# Shaping a minibinder against a PemK/MazF family toxin

A leucine sits just past the end of a strand in our target, a type II toxin-antitoxin system PemK/MazF family toxin, placing a greasy, branched side chain in a loop.

The target's sequence: MFSDKRRGDIWWMVDTHRKPADTCLIRGDRPVIVVSSDSANQTGNTVTVVPMTSSPARLARGDGYCDNVLLLGYGEPSMALPRQVHGADRADLQQYLGHLTDADMRRLDAALQSALGL

The starting design, a helical minibinder of 89 residues: MELLEKIKKIAKKKGMSPAIVVAYLLMKAAQKKGDEKSFEVSDKLAKIIMKNPNDEEVFEKALKIFSEKTGMSEEELEETLKELEKMLQ

The two are predicted to dock like this:
Amino acid sequence: MFSDKRRGDIWWMVDTHRKPADTCLIRGDRPVIVVSSDSANQTGNTVTVVPMTSSPARLARGDGYCDNVLLLGYGEPSMALPRQVHGADRADLQQYLGHLTDADMRRLDAALQSALGL
Amino acid sequence: MELLEKIKKIAKKKGMSPAIVVAYLLMKAAQKKGDEKSFEVSDKLAKIIMKNPNDEEVFEKALKIFSEKTGMSEEELEETLKELEKMLQ
Repeated sequence: MFSDKRRGDIWWMVDTHRKPADTCLIRGDRPVIVVSSDSANQTGNTVTVVPMTSSPARLARGDGYCDNVLLLGYGEPSMALPRQVHGADRADLQQYLGHLTDADMRRLDAALQSALGL
Repeated sequence: MELLEKIKKIAKKKGMSPAIVVAYLLMKAAQKKGDEKSFEVSDKLAKIIMKNPNDEEVFEKALKIFSEKTGMSEEELEETLKELEKMLQ
């Protein structure tokens, strides 16, 4: 019962938020990376996550955002989108998919610091 | 550089930015080397590439710098590119 969500875990998240069809925010069920601390994950009903995308449109744009983190070895080549970090209901994380390597987690940590001005 | 032309062909075939394919190649090559220096070099170069996504001279320099700093030959990078292509859907 206590936290089966650890910092660095990759989970399939069901997207229960309503967003306009033309939103610039990432939408839909997708993998997310838990970035809230392990102690925070043990309390309350929420976790903090960074969404991932393998979307051809995002990959094809080549937009060069240095905050995005390229990921290999977790299924399809993908990007973490740290500028879209958000809270999530822990119940919406429904399938464990894996865990980031320490190296990829360090890259994500640096990208979060950059994206958040810390 | 012949490697960069192969990268551009794959990028076009897959509907991807060449910058992103170069960045993925360096990341996969660093994974194959497995040492901390290769990861650090790939991370720094990927950031430069992503800041300069339309500059093929930057891509070419990044590939050469990675090869020089890690000791991975262009032939090894070409083989890594073939492996990466199989991963790209």

A script chooses the edits, and each variant is built on the running best and compared with it. All structures, and all judgments of whether binding rises, falls or holds, are computed rather than measured.

## 1. Ser17 to Thr and Met50 to Ala

For this variant, we'd expect binding to be weaker than the starting design's. The binder gains a branched side chain in a loop and loses most of a long one in helix 3. Neither design settles reliably on the target, so contacts cannot explain the difference. The start remains the running best.

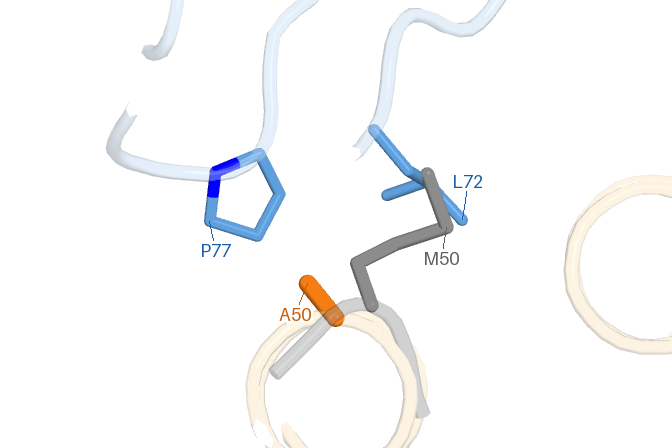
Met50 to Ala near target Leu72 and Pro77, with the old binder laid onto the new pose, the old side chain gray, the new one orange and target residues blue. Dashes in these pictures mark polar contacts in a single prediction; a bond that most other predictions lack is treated as absent in the text.

## 2. Met27 to Phe

Assessed for binding to the target, this variant is predicted to bind less strongly than the running best. A rigid ring replaces a flexible chain in the binder's helix 2, but there is still no dependable placement to interpret. Met27 stays.

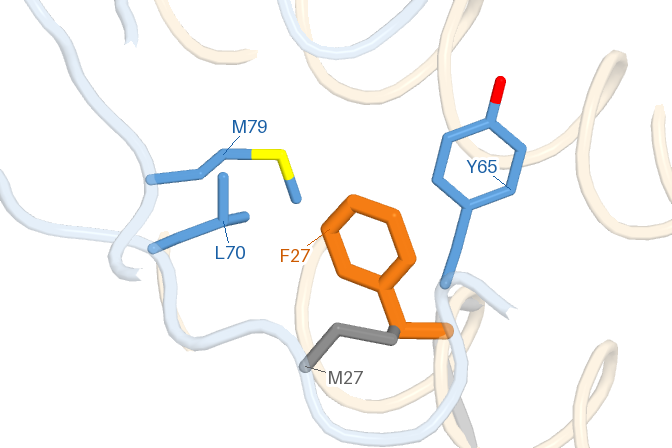
Met27 to Phe near target Tyr65, Leu70 and Met79, with the old binder laid onto the new pose.

## 3. Tyr24 to Phe, Met27 to Val and Glu75 to Lys

The prediction for these three binder edits — stronger binding to the target. A defined interface appears: from helix 2, Phe24 rests against the target's Leu70, Leu72 and Pro77, and Val27 also meets Leu72. Lys75, in helix 5, makes no lasting contact.

Removing tyrosine's hydroxyl plausibly makes the ring easier to bury among nonpolar groups, though no edit can be credited alone. All three carry forward.

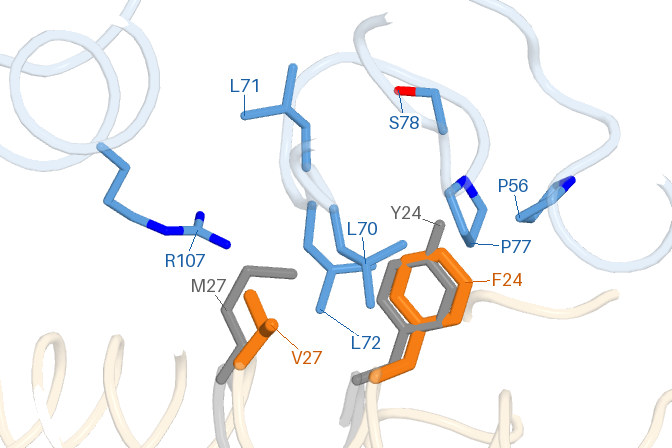
Tyr24 to Phe and Met27 to Val, with target residues including Leu70, Leu72 and Pro77.

## 4. Leu84 to Ile

Think of this edit as a large downgrade to predicted binding. Leu84, in the binder's helix 5, lies against target Leu72; with isoleucine, the binder has no reliable placement. Isoleucine branches closer to the backbone, which may disturb packing at the interface or within the binder. Leu84 stays.

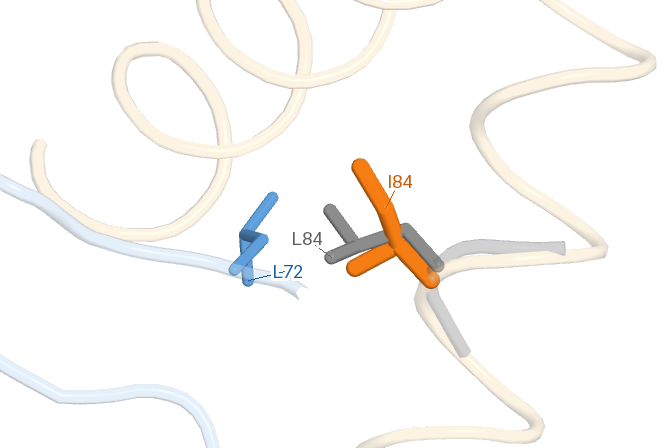
Leu84 to Ile beside target Leu72, with the variant laid onto the earlier pose.

## 5. Val27 to Leu

Taken alone, this variant may well bind far more tightly than the running best, according to the prediction. Where the binder's Val27 reaches only target Leu72, Leu27 meets Leu70, Leu71 and Leu72. Binder Met16 also picks up target Leu59.

Leucine's extra reach probably lets it cover more of the nonpolar strand. Because the edit comes alone, the gain belongs to it, and it joins the running best.

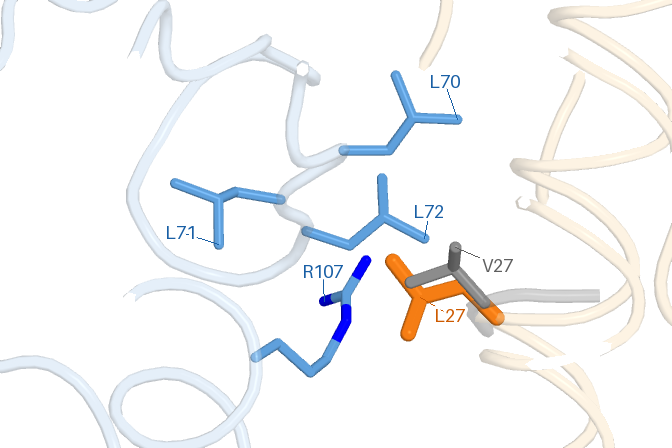
Val27 to Leu with target Leu70, Leu71, Leu72 and Arg107.

## 6. Ser17 to Val and Leu84 to Ile

Here we'd expect binding to be far weaker than the running best's. The binder's Ser17 makes backbone-to-backbone hydrogen bonds with target Leu59 and Ala60, while Leu84 currently has no steady partner. The variant cannot be placed with confidence. Valine might distort the loop, but Ile84 has already scored a predicted loss alone and could be responsible. Both edits are dropped.

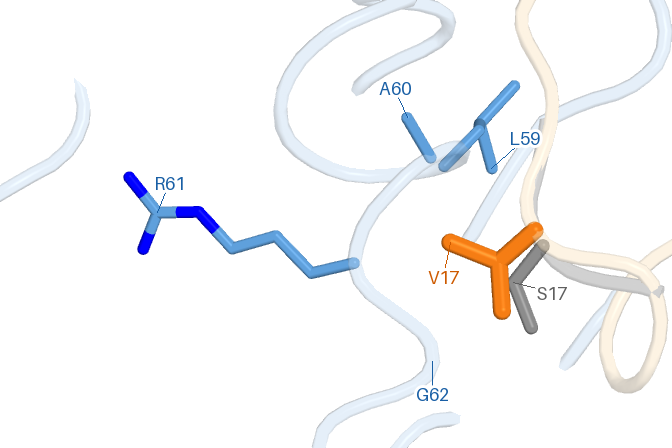
Ser17 to Val near target Leu59, Ala60, Arg61 and Gly62, with the variant laid onto the earlier pose.

## 7. Phe39 to His

When its binding is computed, this variant holds the target less strongly than the running best. Phe39, in the binder's helix 3, has no steady contact here, whereas His39 touches target Ala103. Binder Leu84 and Met87 gain target Leu72, but Glu36 loses its salt bridge to target Arg106, and Met50 leaves target Cys66.

The lost charge pair may outweigh the added packing; new contacts need not mean a better design. Phe39 stays.

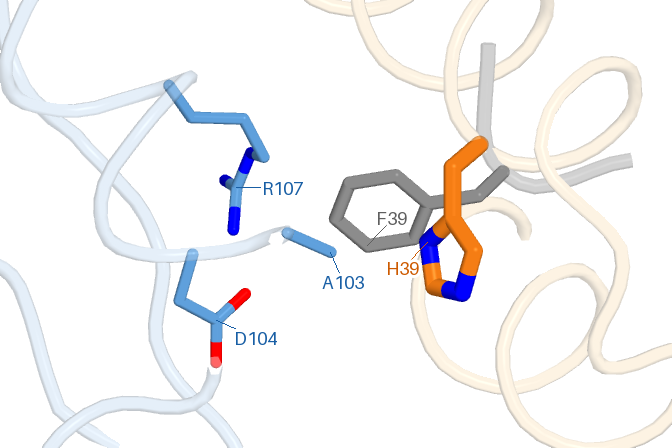
Phe39 to His with target Ala103, Asp104 and Arg107.

## 8. Phe24 to Gln and Leu88 to Tyr

The modelled effect of this pair — much weaker binding. The binder's Phe24 nestles among target Leu59, Leu70, Leu72 and Pro77, and Leu88 meets that same proline from helix 5. After the edits, no trustworthy arrangement remains. Both bring polar groups to a greasy patch, probably making it costlier to exclude water, though their effects cannot be separated. Neither is kept.

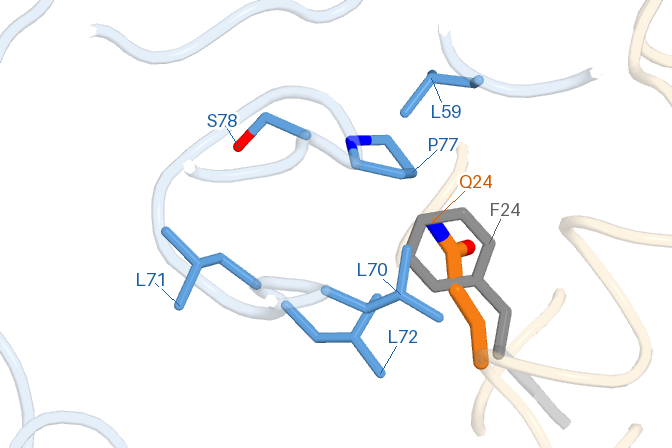
Phe24 to Gln with target residues including Leu59, Leu70, Leu72 and Pro77.

## 9. Glu5 to Lys

Think of this edit as roughly neutral for predicted binding. Neither side chain holds a target contact from the binder's helix 1, which likely explains why reversing the charge matters so little. Binder Leu27 gains a contact with target Arg107 without evident benefit. The running best keeps Glu5.

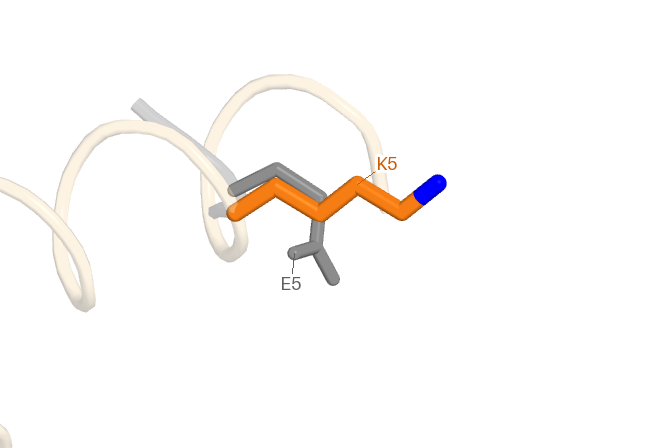
Glu5 to Lys, with no target residue close enough to draw.

## 10. Met50 to Ser and Met87 to Trp

By prediction, this variant may well bind far less tightly than the running best. The binder's Met50 touches target Cys66; Ser50 keeps that partner and adds packing and a backbone hydrogen bond to target Tyr65. In helix 5, Trp87 trades methionine's contact with target Pro77 for Leu72 and Gly73. Binder Met16 and Lys51 lose target Leu59 and Cys66, respectively.

The bulky tryptophan may shift the binder, but the contacts do not clearly explain so large a drop. Both edits are discarded.

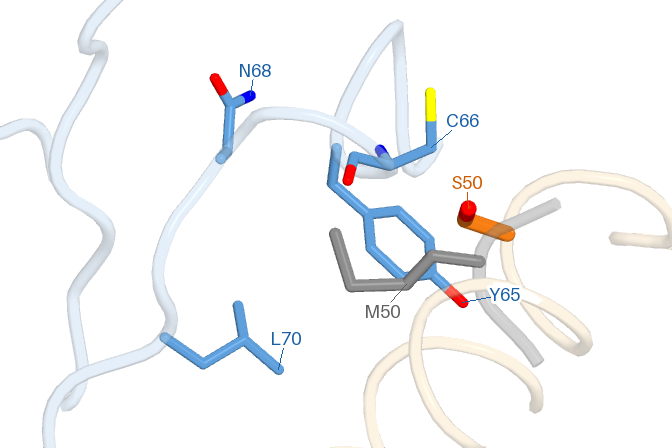
Met50 to Ser with target Tyr65, Cys66, Asn68 and Leu70.

## 11. Glu68 to Lys

For this variant, we'd expect weaker binding than the running best's. Position 68, in the binder's helix 4, has no steady target contact before or after, yet binder Met50 loses target Cys66 and Pro53 loses target Gly62. The effect seems indirect, and its cause is unclear. Glu68 stays.

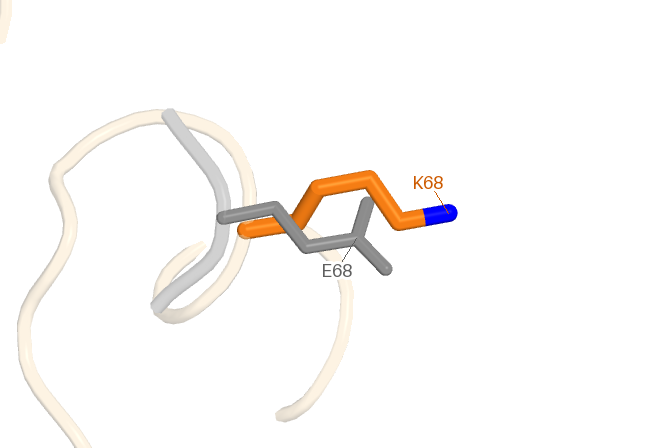
Glu68 to Lys, with no target residue near enough to show.

## 12. Ser17 to Trp, Ile20 to Leu and Phe24 to Ile

Assessed against the target, this variant is predicted to bind much less strongly than the running best. All three binder positions start out engaged: Ser17 bonds to the target's backbone at Leu59 and Ala60, Ile20 in helix 2 touches target Leu59 and Gly62, and Phe24 covers the leucine-rich patch.

The variant has no dependable placement. Isoleucine may be a poor substitute for a broad, flat ring, but either other edit could contribute. None carries forward.

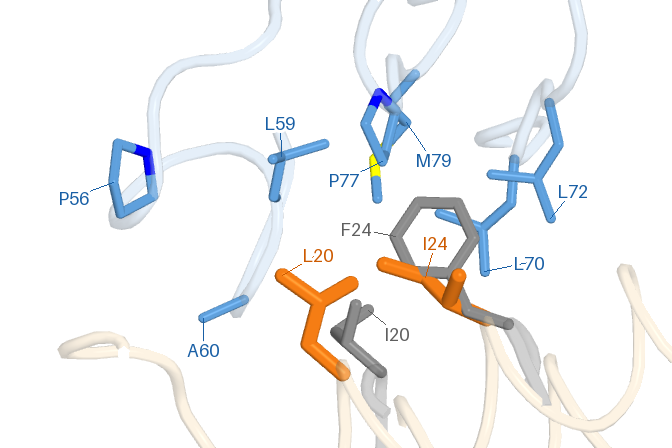
Phe24 to Ile and Ile20 to Leu, with target residues including Leu59, Leu70, Leu72 and Pro77.

## 13. Asp43 to Ser

The computed result of this binder edit — much weaker binding. From helix 3, Asp43 lies against target Arg107 and forms a salt bridge with it. Serine, shorter and uncharged, only grazes the arginine. Binder Met50 and Pro53 also lose target Cys66 and Gly62. This isolated edit suggests that the charge pair helps hold helix 3 in place. Asp43 stays.

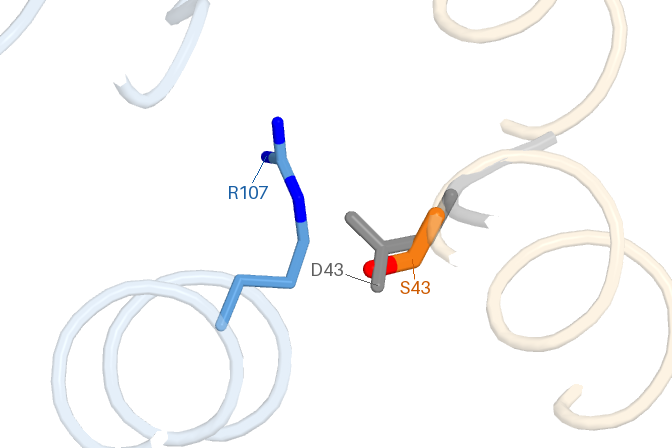
Asp43 to Ser beside target Arg107.

## 14. Ile20 to Leu and Ala23 to Tyr

Think of this pair as a large downgrade to expected binding. In the binder's helix 2, Ile20 meets target Leu59 and Gly62, while Ala23 just brushes target Leu70. The variant's position on the target is uncertain. There may be no room for tyrosine where alanine fits, although Leu20 is never tested alone. Both edits are dropped.

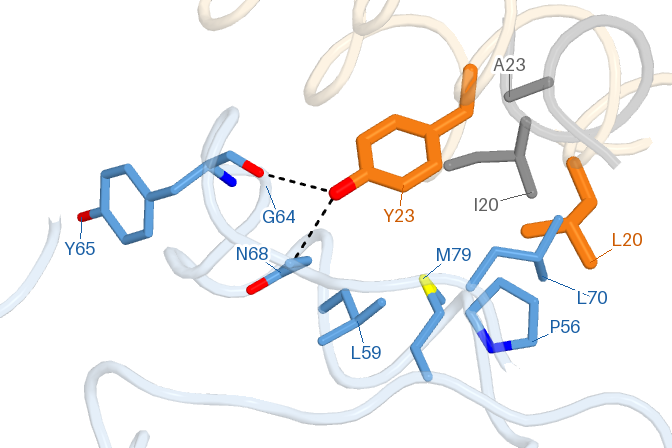
Ile20 to Leu and Ala23 to Tyr, with target residues including Leu59, Tyr65 and Leu70.

## 15. Met16 to Leu and Asn54 to Asp

As modelled, this variant may well bind more tightly than the running best. Both edits sit in binder loops. Leu16 gives up methionine's contact with target Leu59, and position 54 has no steady partner either way.

Elsewhere, binder Ile20, Lys47 and Leu84 gain target Leu70, Cys66 and Leu72, respectively, while Met50 and Lys51 leave target Cys66 and Pro53 leaves target Gly62. The binder may be settling more snugly over the leucines, though we cannot tell which edit moves it. Both carry forward.

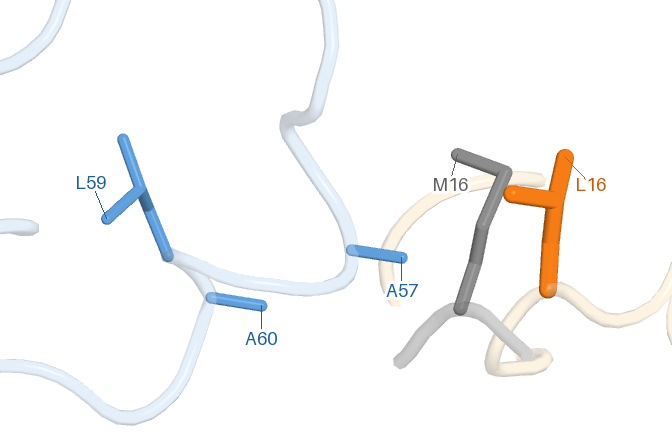
Met16 to Leu near target Ala57, Leu59 and Ala60.

## 16. Leu88 to Phe

We'd expect this variant's binding to be weaker than the running best's. Either side chain reaches target Pro77 from helix 5. Binder Lys51, Pro53 and Met87 regain target Cys66, Gly62 and Pro77, while Met50 loses target Tyr65. The larger ring may tilt the binder, but these exchanges offer no clear explanation. Leu88 stays.

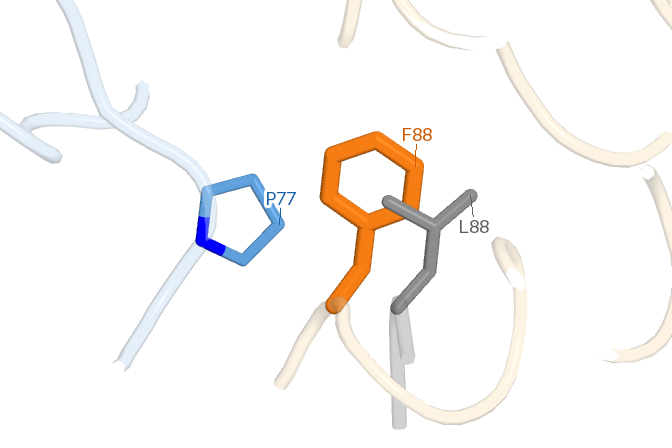
Leu88 to Phe beside target Pro77.

## 17. Leu27 to Met, Lys28 to Arg and Phe39 to Leu

In the computed assessment, this variant binds far less strongly than the running best. The binder's Met27 keeps leucine's partners, but neighbouring Arg28 only skims target Leu72, where lysine lay against it. Phe39, which by now rests on target Ala103 and Arg107, loses both on becoming leucine.

Binder Gln31 and Met87 gain packing with target Leu72 and Pro77, but the contacts that Ile20, Lys47 and Leu84 acquired in variant 15 vanish. Looser packing across several helices is a plausible cause. None of the edits is kept.

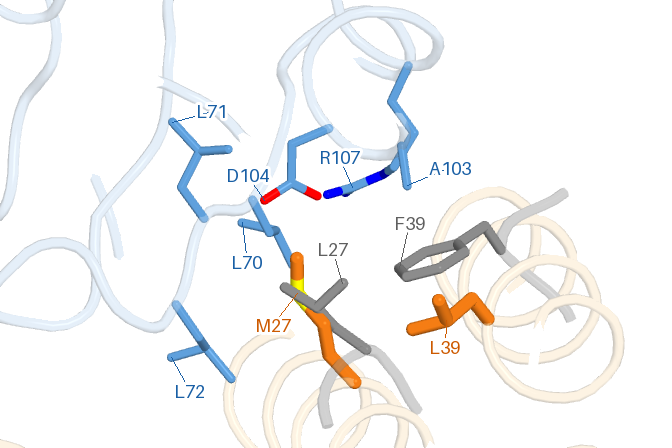
Leu27 to Met and Phe39 to Leu, with target residues including Leu70, Leu72, Ala103 and Arg107.

## 18. Lys28 to Ser, Glu36 to Ala and Lys47 to Arg

The prediction for this set of binder edits — much weaker binding. Beforehand, Lys28 lies against target Leu72 and, from helix 3, Glu36 pairs with target Arg106 while Lys47 touches target Cys66. Afterwards, the binder cannot be reliably placed. Serine lacks lysine's long carbon chain and alanine cannot form a salt bridge, so several supports may go at once. The running best stands.

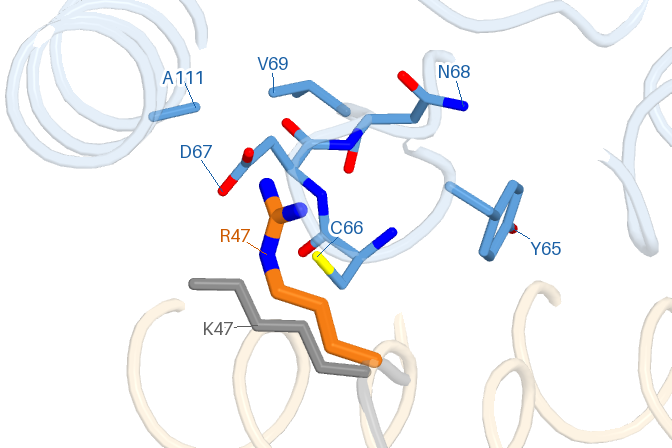
Lys47 to Arg near target Tyr65, Cys66 and Asp67, with the variant laid onto the earlier pose.

## The overall best design

Variant 15 is the overall best: MELLEKIKKIAKKKGLSPAIVVAFLLLKAAQKKGDEKSFEVSDKLAKIIMKNPDDEEVFEKALKIFSEKTGMSEKELEETLKELEKMLQ

It differs from the start by Met16 to Leu, Tyr24 to Phe, Met27 to Leu, Asn54 to Asp and Glu75 to Lys. Its predicted binding is far stronger than the start's, and its interface is modelled with confidence.

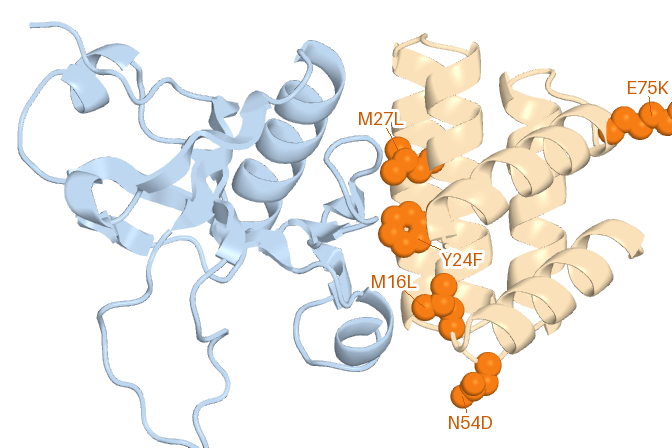
The whole final complex, with the target pale blue, the binder pale orange and side chains that differ from the start as orange spheres.

## What this target wants from a binder

The predictions favor well-fitted nonpolar side chains over the target's Leu70, Leu71, Leu72 and Pro77. Binder Phe24 and Leu27 form the centre, with the clearest evidence for leucine over valine at 27. Around them pack Ile20, Lys28, Leu84, Met87 and Leu88, while Gln31 hydrogen-bonds to the backbone of target Leu72.

Along the binder's helix 3, they favor acidic residues facing the target's arginines: Asp43 for Arg107 and, less directly tested, Glu36 for Arg106. The binder's aromatic Phe39 covers target Ala103 and Arg107, and its long Lys47 and Met50 reach target Cys66 and Tyr65.

The predictions argue against serine at binder position 43, histidine at 39, lysine at 68, and even the mild-looking isoleucine at 84 or phenylalanine at 88. Combined edits also caution, less conclusively, against replacing Ser17, Ile20 or Lys28, enlarging Ala23, shortening Met50, or giving up the nonpolar ring at 24.